Student: What surface does this nanobody cover on its target, the ferrous iron transporter FeoA-like domain-containing protein from Erysipelotrichaceae?

Target: MPLTLADVGKAYTIVRITGKDEVRTHLRNLGFVENGIVSIVSSINGNLIVEVKDCRMAMNESLARRIMV

Starting nanobody: QVQLVESGGGLVQPGGSLRLSCAASRSLSYIIWVGWYRQAPGKERESVASHLIGFPPEYADSVKGRFTISRDNAKNTVYLQMNSLKPEDTAVYYCTTLDDDDEPLSWGQGTQVTVSS

Modelled complex:
């Protein structure tokens, strides 16, 4: 499922990063990789705070739905 | 944005079968992920079945062995085959899709499934 449909506060394993090459490269550079662990810290009106590798970052829904869990 | 229309819901007796259809306004060849969700009155919407291209389909534990997700690219339609239906399967069923473009998730309006005991 896209990360945008995942439960807040639950840990998920990344199974695929989707989208165009530049989007996939950008997400990989931020630390989102296959078999990596990701969680949603908060999600308000399409503005997500996500956690990967003990780092929290802001992310909109457009980018977050490219992360498949 | 892909438009989705669910159909095939209805009233069925316990142990019966239904096949839900989700007709897409664009070719399924652009769709990389499909999800079937359901919502019963007074409950939160829950995942039923999903399929990410290149991976096996996934099913909720409550429907494993009874429900099957499939697609027909020629008809631009995704299916949910529901067998051995139980009263607890009563809900509005929604399909949702994600393409590989930078488009929002698409949702259908839902189709009612009622399993009468």
């Amino acid at each position: 499922m896209p990360l945008t449909l995942a439960d807040v506060g639950k840990a998920y394993t990344i199974v695929r990063i989707t989208g165009k090459d530049e989007v996939r490269t950008h997400l990989r550079n931020l630390g989102f990789v296959e078999n990596g662990i990701v969680s949603i810290v908060s999600s308000i009106n399409g503005n997500l705070i996500v956690e990967v590798k003990d780092c929290r970052m802001a992310m909109n829904e457009s980018l977050a739905r490219r992360i498949m869990v | 944005q892909v438009q989705l229309v669910e159909s095939g819901g209805g009233l069925v007796q316990p142990g019966g079968s239904l096949r839900l259809s989700c007709a897409a306004s664009r070719s399924l060849s652009y769709i990389i992920w499909v999800g079937w969700y359901r919502q019963a009155p007074g409950k939160e919407r829950e995942s039923v079945a999903s399929h990410l291209i290149g991976f096996p389909p996934e099913y909720a534990d409550s429907v494993k062995g009874r429900f099957t997700i499939s697609r027909d690219n020629a008809k631009n339609t995704v299916y949910l085959q529901m067998n051995s239906l139980k009263p607890e399967d009563t809900a509005v069923y929604y399909c949702t899709t994600l393409d590989d473009d930078d488009e929002p998730l698409s949702w259908g309006q839902g189709t009612q499934v009622t399993v009468s005991s």

Tutor: It covers a hydrophobic patch of target M1, P2, L5 and M68, a loop from V15 to K20, and the helical residues R65 and R66. Numbering runs sequentially along each chain, without an antibody scheme. All structures and binding effects here are computed, and none has been tested experimentally.

Student: Binder D99, in CDR3, makes a backbone hydrogen bond to target R66. Is D99->S better, worse or equivalent?

Tutor: Equivalent in the prediction, so D99 stays. Serine keeps the bond, which plausibly needs no particular side chain. Binder D100 gains a salt bridge with target R66, and binder D102 a backbone bond to R65, without net benefit.

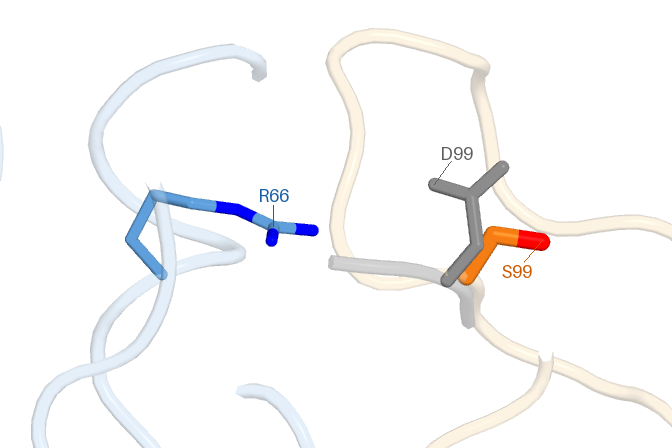
D99->S beside target R66, with the old side chain gray, the new one orange and target residues blue. These views use one predicted model apiece and draw its polar contacts as dashes; the discussion ignores those that don't recur across predictions.

Student: Binder L105 rests against target P2 and L5. Does L105->E make the nanobody stick better?

Tutor: No, predicted binding worsens. Glutamate forms a salt bridge with target R65, but the leucine's contacts disappear, as do those of binder Y37 with L5 and binder E103 with R65. An ion pair apparently cannot replace that hydrophobic cover.

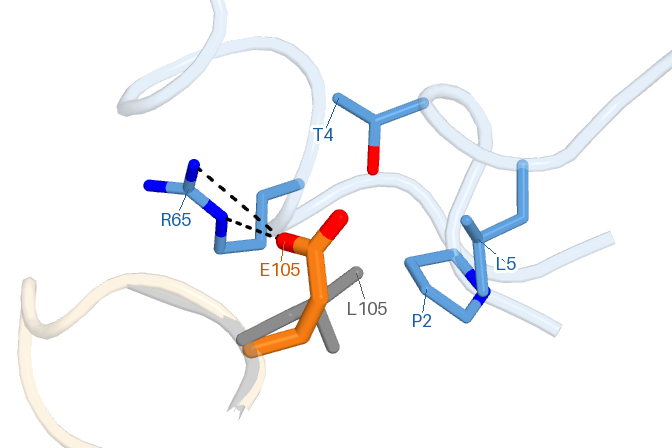
L105->E with target P2, T4, L5 and R65.

Student: Binder I53 bonds through its backbone to target R16, while binder L98 contacts P2, R65 and M68. How does I53->T + L98->W affect the bound state?

Tutor: The modelled complex is strongly destabilised, with no reliable binding geometry. Tryptophan may be too bulky, though this variant cannot separate the two substitutions.

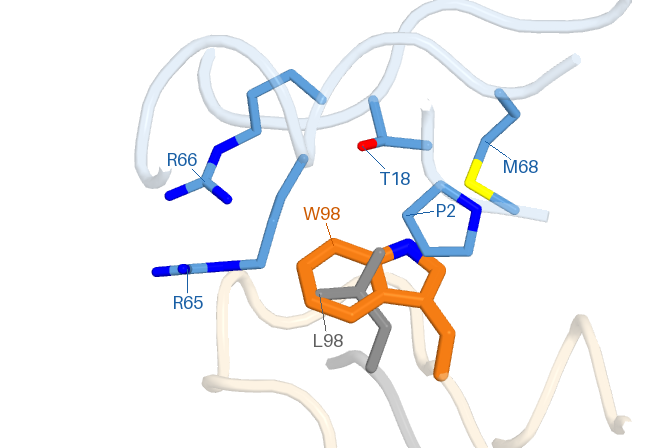
L98->W among target P2, T18, R65, R66 and M68.

Student: Binder I32, in CDR1, touches target T18. Is binding lower or higher after I32->T + L98->M?

Tutor: Lower, by prediction. The nanobody cannot be placed with confidence, so there are no contacts to show which substitution is responsible.

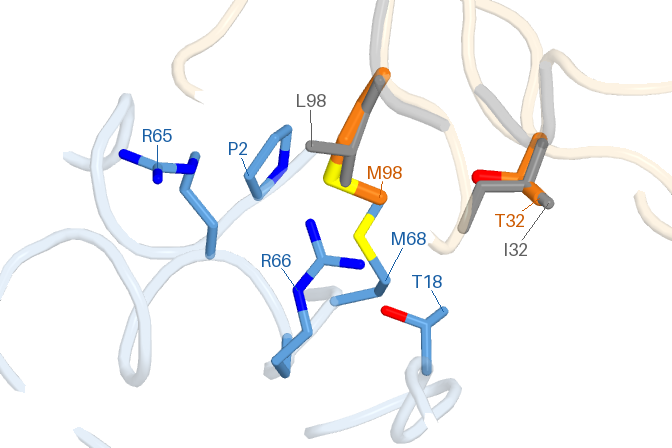
I32->T + L98->M with target P2, T18, R65, R66 and M68.

Student: Returning to the residues facing target R16 and the P2 patch, how does I53->T + L98->F affect the favourability of binding?

Tutor: It is predicted to fall steeply, again without a trustworthy arrangement. An aromatic ring may fit poorly at binder position 98, but the threonine could also contribute.

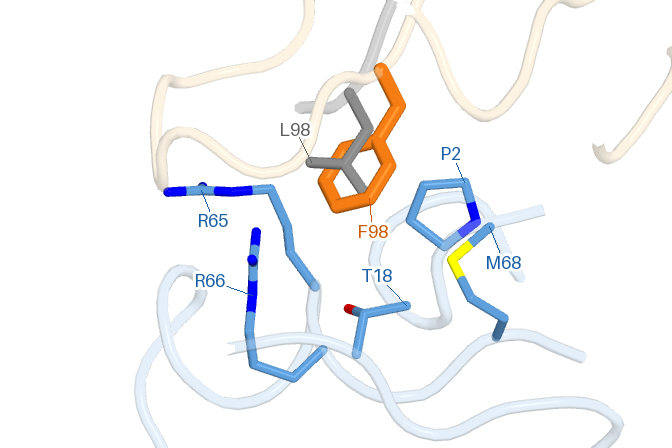
L98->F among target P2, T18, R65, R66 and M68.

Student: Binder F55, in CDR2, lies against target V15. Give me a call on F55->R: keep, cut or indifferent?

Tutor: Keep; predicted binding improves, making this the best design so far. Arginine still touches V15, and binder D100 gains a salt bridge with target R66. Arginine's hydrocarbon stem may preserve the packing while its charged tip suits solvent better than a phenyl ring.

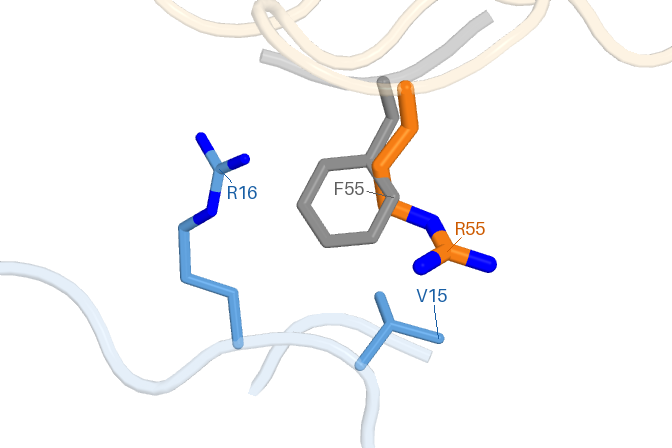
F55->R beside target V15 and R16.

Student: Binder E103 makes a backbone hydrogen bond to target R65. How do you evaluate adding E103->N?

Tutor: As a better predicted binder, so it joins R55 in the best design so far. The bond persists, and binder D102 adds its own backbone bond to R65. Removing one charge from a run of five acidic residues may help the loop settle.

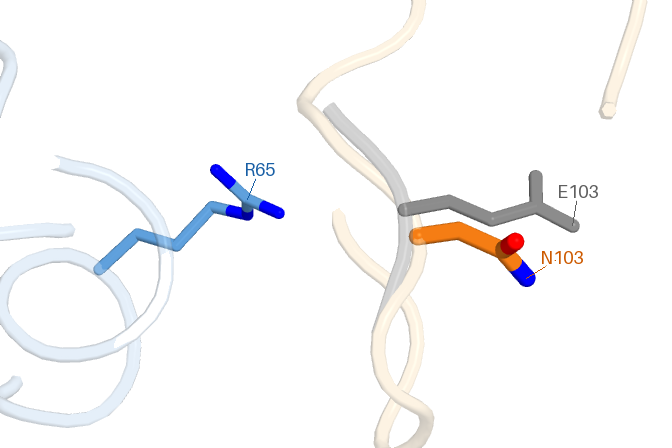
E103->N beside target R65.

Student: Binder L98 now sits against target P2, R66 and M68. Does L98->F alone tighten binding?

Tutor: No, computed binding is far worse. The ring reaches target P2, T18, R65 and M68, and new polar contacts form with S62, R65 and R66. However, binder D99 and D102 lose their backbone bonds to R66 and R65, suggesting that the ring displaces CDR3.

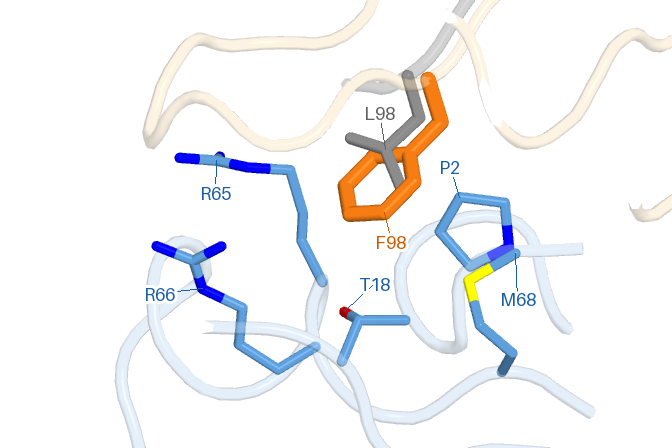
L98->F with target P2, T18, R65, R66 and M68.

Student: And I53->T alone, where the binder backbone meets target R16: what happens to the bound state?

Tutor: Its predicted stability is essentially unaltered, so I53 stays. Threonine keeps the backbone bond and adds another hydrogen bond to R16. This points to position 98 as the likely problem in the earlier pairs containing I53->T.

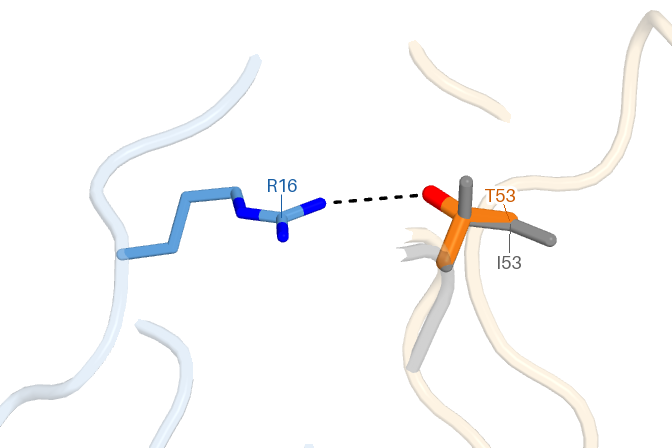
I53->T beside target R16.

Student: Binder P104 only grazes target R65, while L98 meets the target at P2, R66 and M68. Is binding lower or higher after L98->M + P104->Y?

Tutor: Lower in the model. Methionine contacts target P2, R65 and M68, and tyrosine still only brushes R65. Binder N103 gains a hydrogen bond to target T18, but binder I32, D99 and D100 lose contacts with T18, R66 and G19, respectively. Either substitution could be shifting the loop.

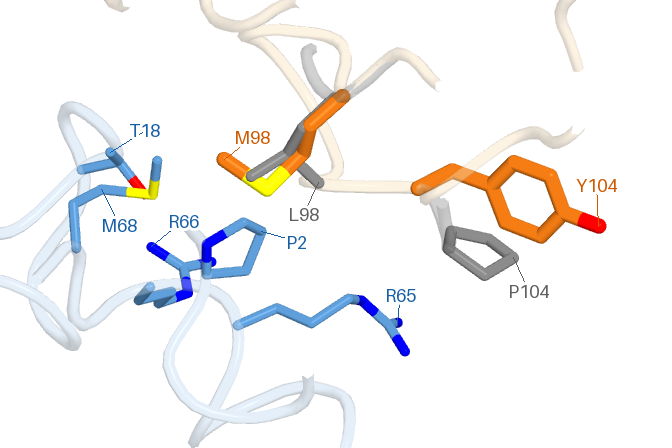
L98->M + P104->Y with target P2, T18, R65, R66 and M68.

Student: Binder Y30 and P57 have no lasting contact with the target. What does Y30->G + P57->K do to the favourability of binding?

Tutor: It goes up in the prediction, and both enter the best design so far. Neither new residue holds the target. In CDR3, D99 gains a salt bridge and N103 a backbone bond, both with target R66, while D102 trades its bond to target R65 for contact with K20. The effect is presumably indirect, perhaps through loop shape, and neither substitution can be credited alone.

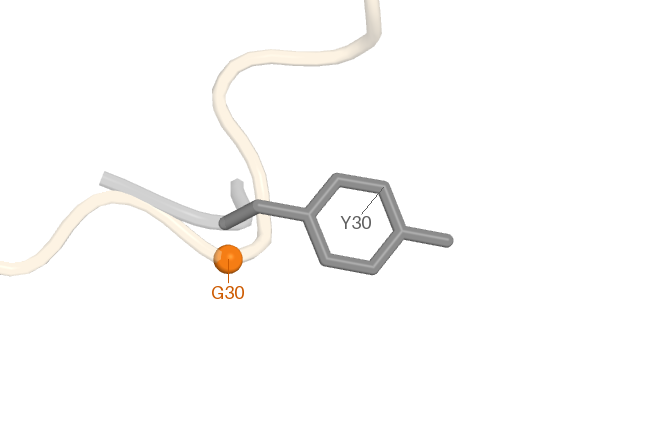
Y30->G, with no target residue near enough to be drawn.

Student: In this design, binder L98 contacts target P2 and M68. Is L98->F now a keep, a cut or indifferent?

Tutor: Cut; expected binding worsens greatly. Phenylalanine touches target R65 and R66 as well, but binder D99 loses both links to R66, and binder D101 its salt bridge with K20. Again, extra bulk seems to disturb the neighbouring polar contacts.

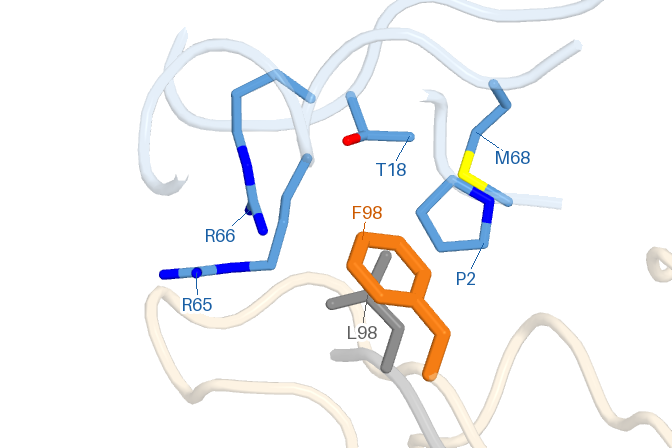
L98->F surrounded by target P2, T18, R65, R66 and M68.

Student: Binder I53 still has its backbone bond to target R16. Is I53->T better, worse or equivalent here?

Tutor: Equivalent by prediction, and not carried forward. The bond remains, and binder D102 regains its backbone bond to target R65. A main-chain contact probably explains why either side chain serves.

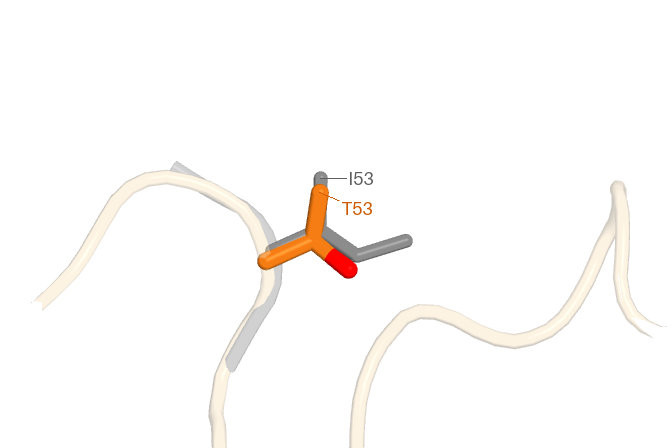
I53->T, with no target residue close enough to appear.

Student: Binder P104 skims the positively charged target R65. Does P104->D make the nanobody hold on better?

Tutor: No, modelled binding weakens. Aspartate finds no stable partner. Binder D100 gains a backbone bond to target R66 and binder N103 bonds to S62, but D99 loses both links to R66 and D100 its bond to target G19. Proline's rigidity may be what positions this loop.

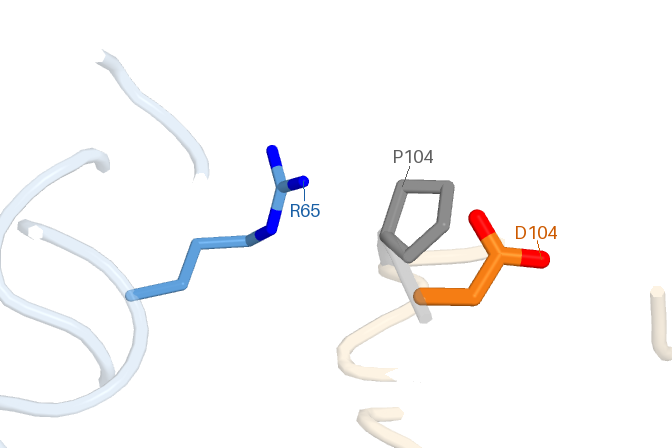
P104->D beside target R65.

Student: Binder S29, in CDR1, makes no consistent target contact. How would you characterise the bound state after S29->D?

Tutor: Practically unaltered in the prediction, so S29 stays. Aspartate does not engage the target either, which probably explains the indifference.

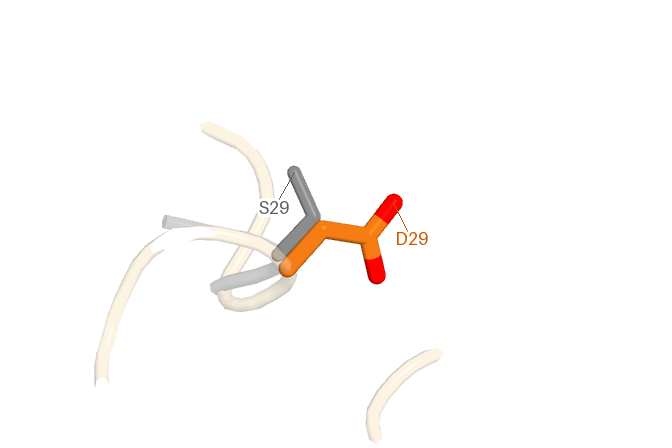
S29->D, with no target residue within drawing range.

Student: Binder I32 touches target T18, and binder L52 lies against R16 and M68. Is binding lower or higher after I32->W + L52->F?

Tutor: Predicted to be much lower, with no dependable placement of the nanobody. Enlarging two interface residues may cause crowding, but their separate effects are unknown.

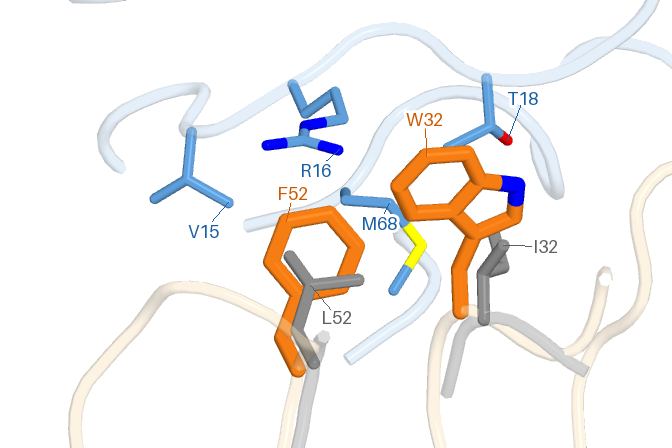
I32->W + L52->F with target V15, R16, T18 and M68.

Student: Glutamate reaches further than aspartate. How does P104->E, at the proline brushing target R65, affect the favourability of binding?

Tutor: It goes down in the model. Glutamate makes no lasting contact either. Binder N103 gains a bond to the backbone of target S62, but binder D99 loses both links to R66, and D101 its bridge to target K20. This again suggests that proline shapes the loop.

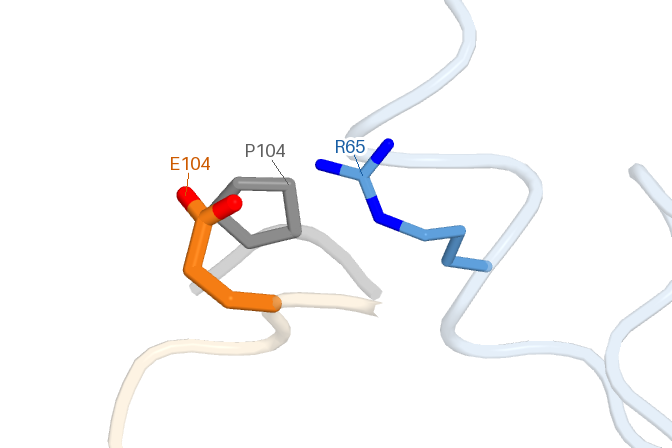
P104->E beside target R65.

Student: Which design is best overall?

Tutor: The one carrying Y30->G + F55->R + P57->K + E103->N. It is predicted to bind far better than the start, and its interface is modelled with confidence.

Final nanobody: QVQLVESGGGLVQPGGSLRLSCAASRSLSGIIWVGWYRQAPGKERESVASHLIGRPKEYADSVKGRFTISRDNAKNTVYLQMNSLKPEDTAVYYCTTLDDDDNPLSWGQGTQVTVSS

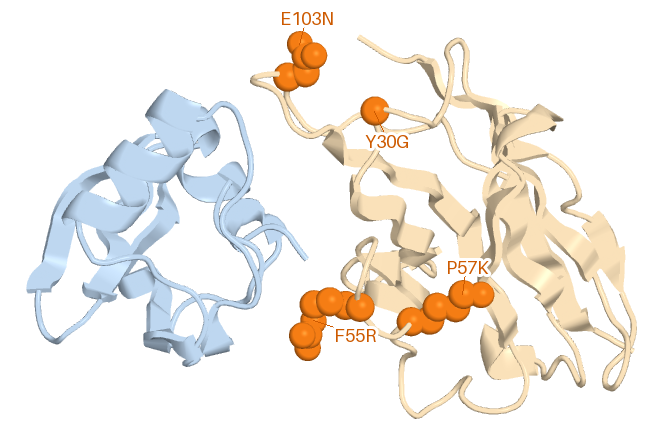
The whole final complex, with the target pale blue, the binder pale orange and side chains that differ from the start as orange spheres.

Student: What does this target want from a binder?

Tutor: The predictions favour hydrophobic cover of target M1, P2, L5 and M68, supplied by binder W33, Y37, L52, L98, L105 and W107. Alongside, binder I32 meets target T18, arginine at 55 lies against V15, and either isoleucine or threonine at 53 provides the backbone bond to R16.

They also favour an acidic CDR3 facing the target's basic residues. Binder D99 pairs with target R66, although serine served equally in the starting design. Binder D101 and D102 pair with K20, D100 bonds to target G19, and a neutral N103 makes backbone bonds to R65 and R66. Proline at 104 and the G30 and K57 pair appear to help indirectly.

They disfavour a negative charge at binder position 105, an acidic replacement for P104, enlarging 32 and 52 together, and especially an aromatic ring at 98. Extra contacts seem to be a poor trade when they cost the backbone bond between binder D99 and target R66.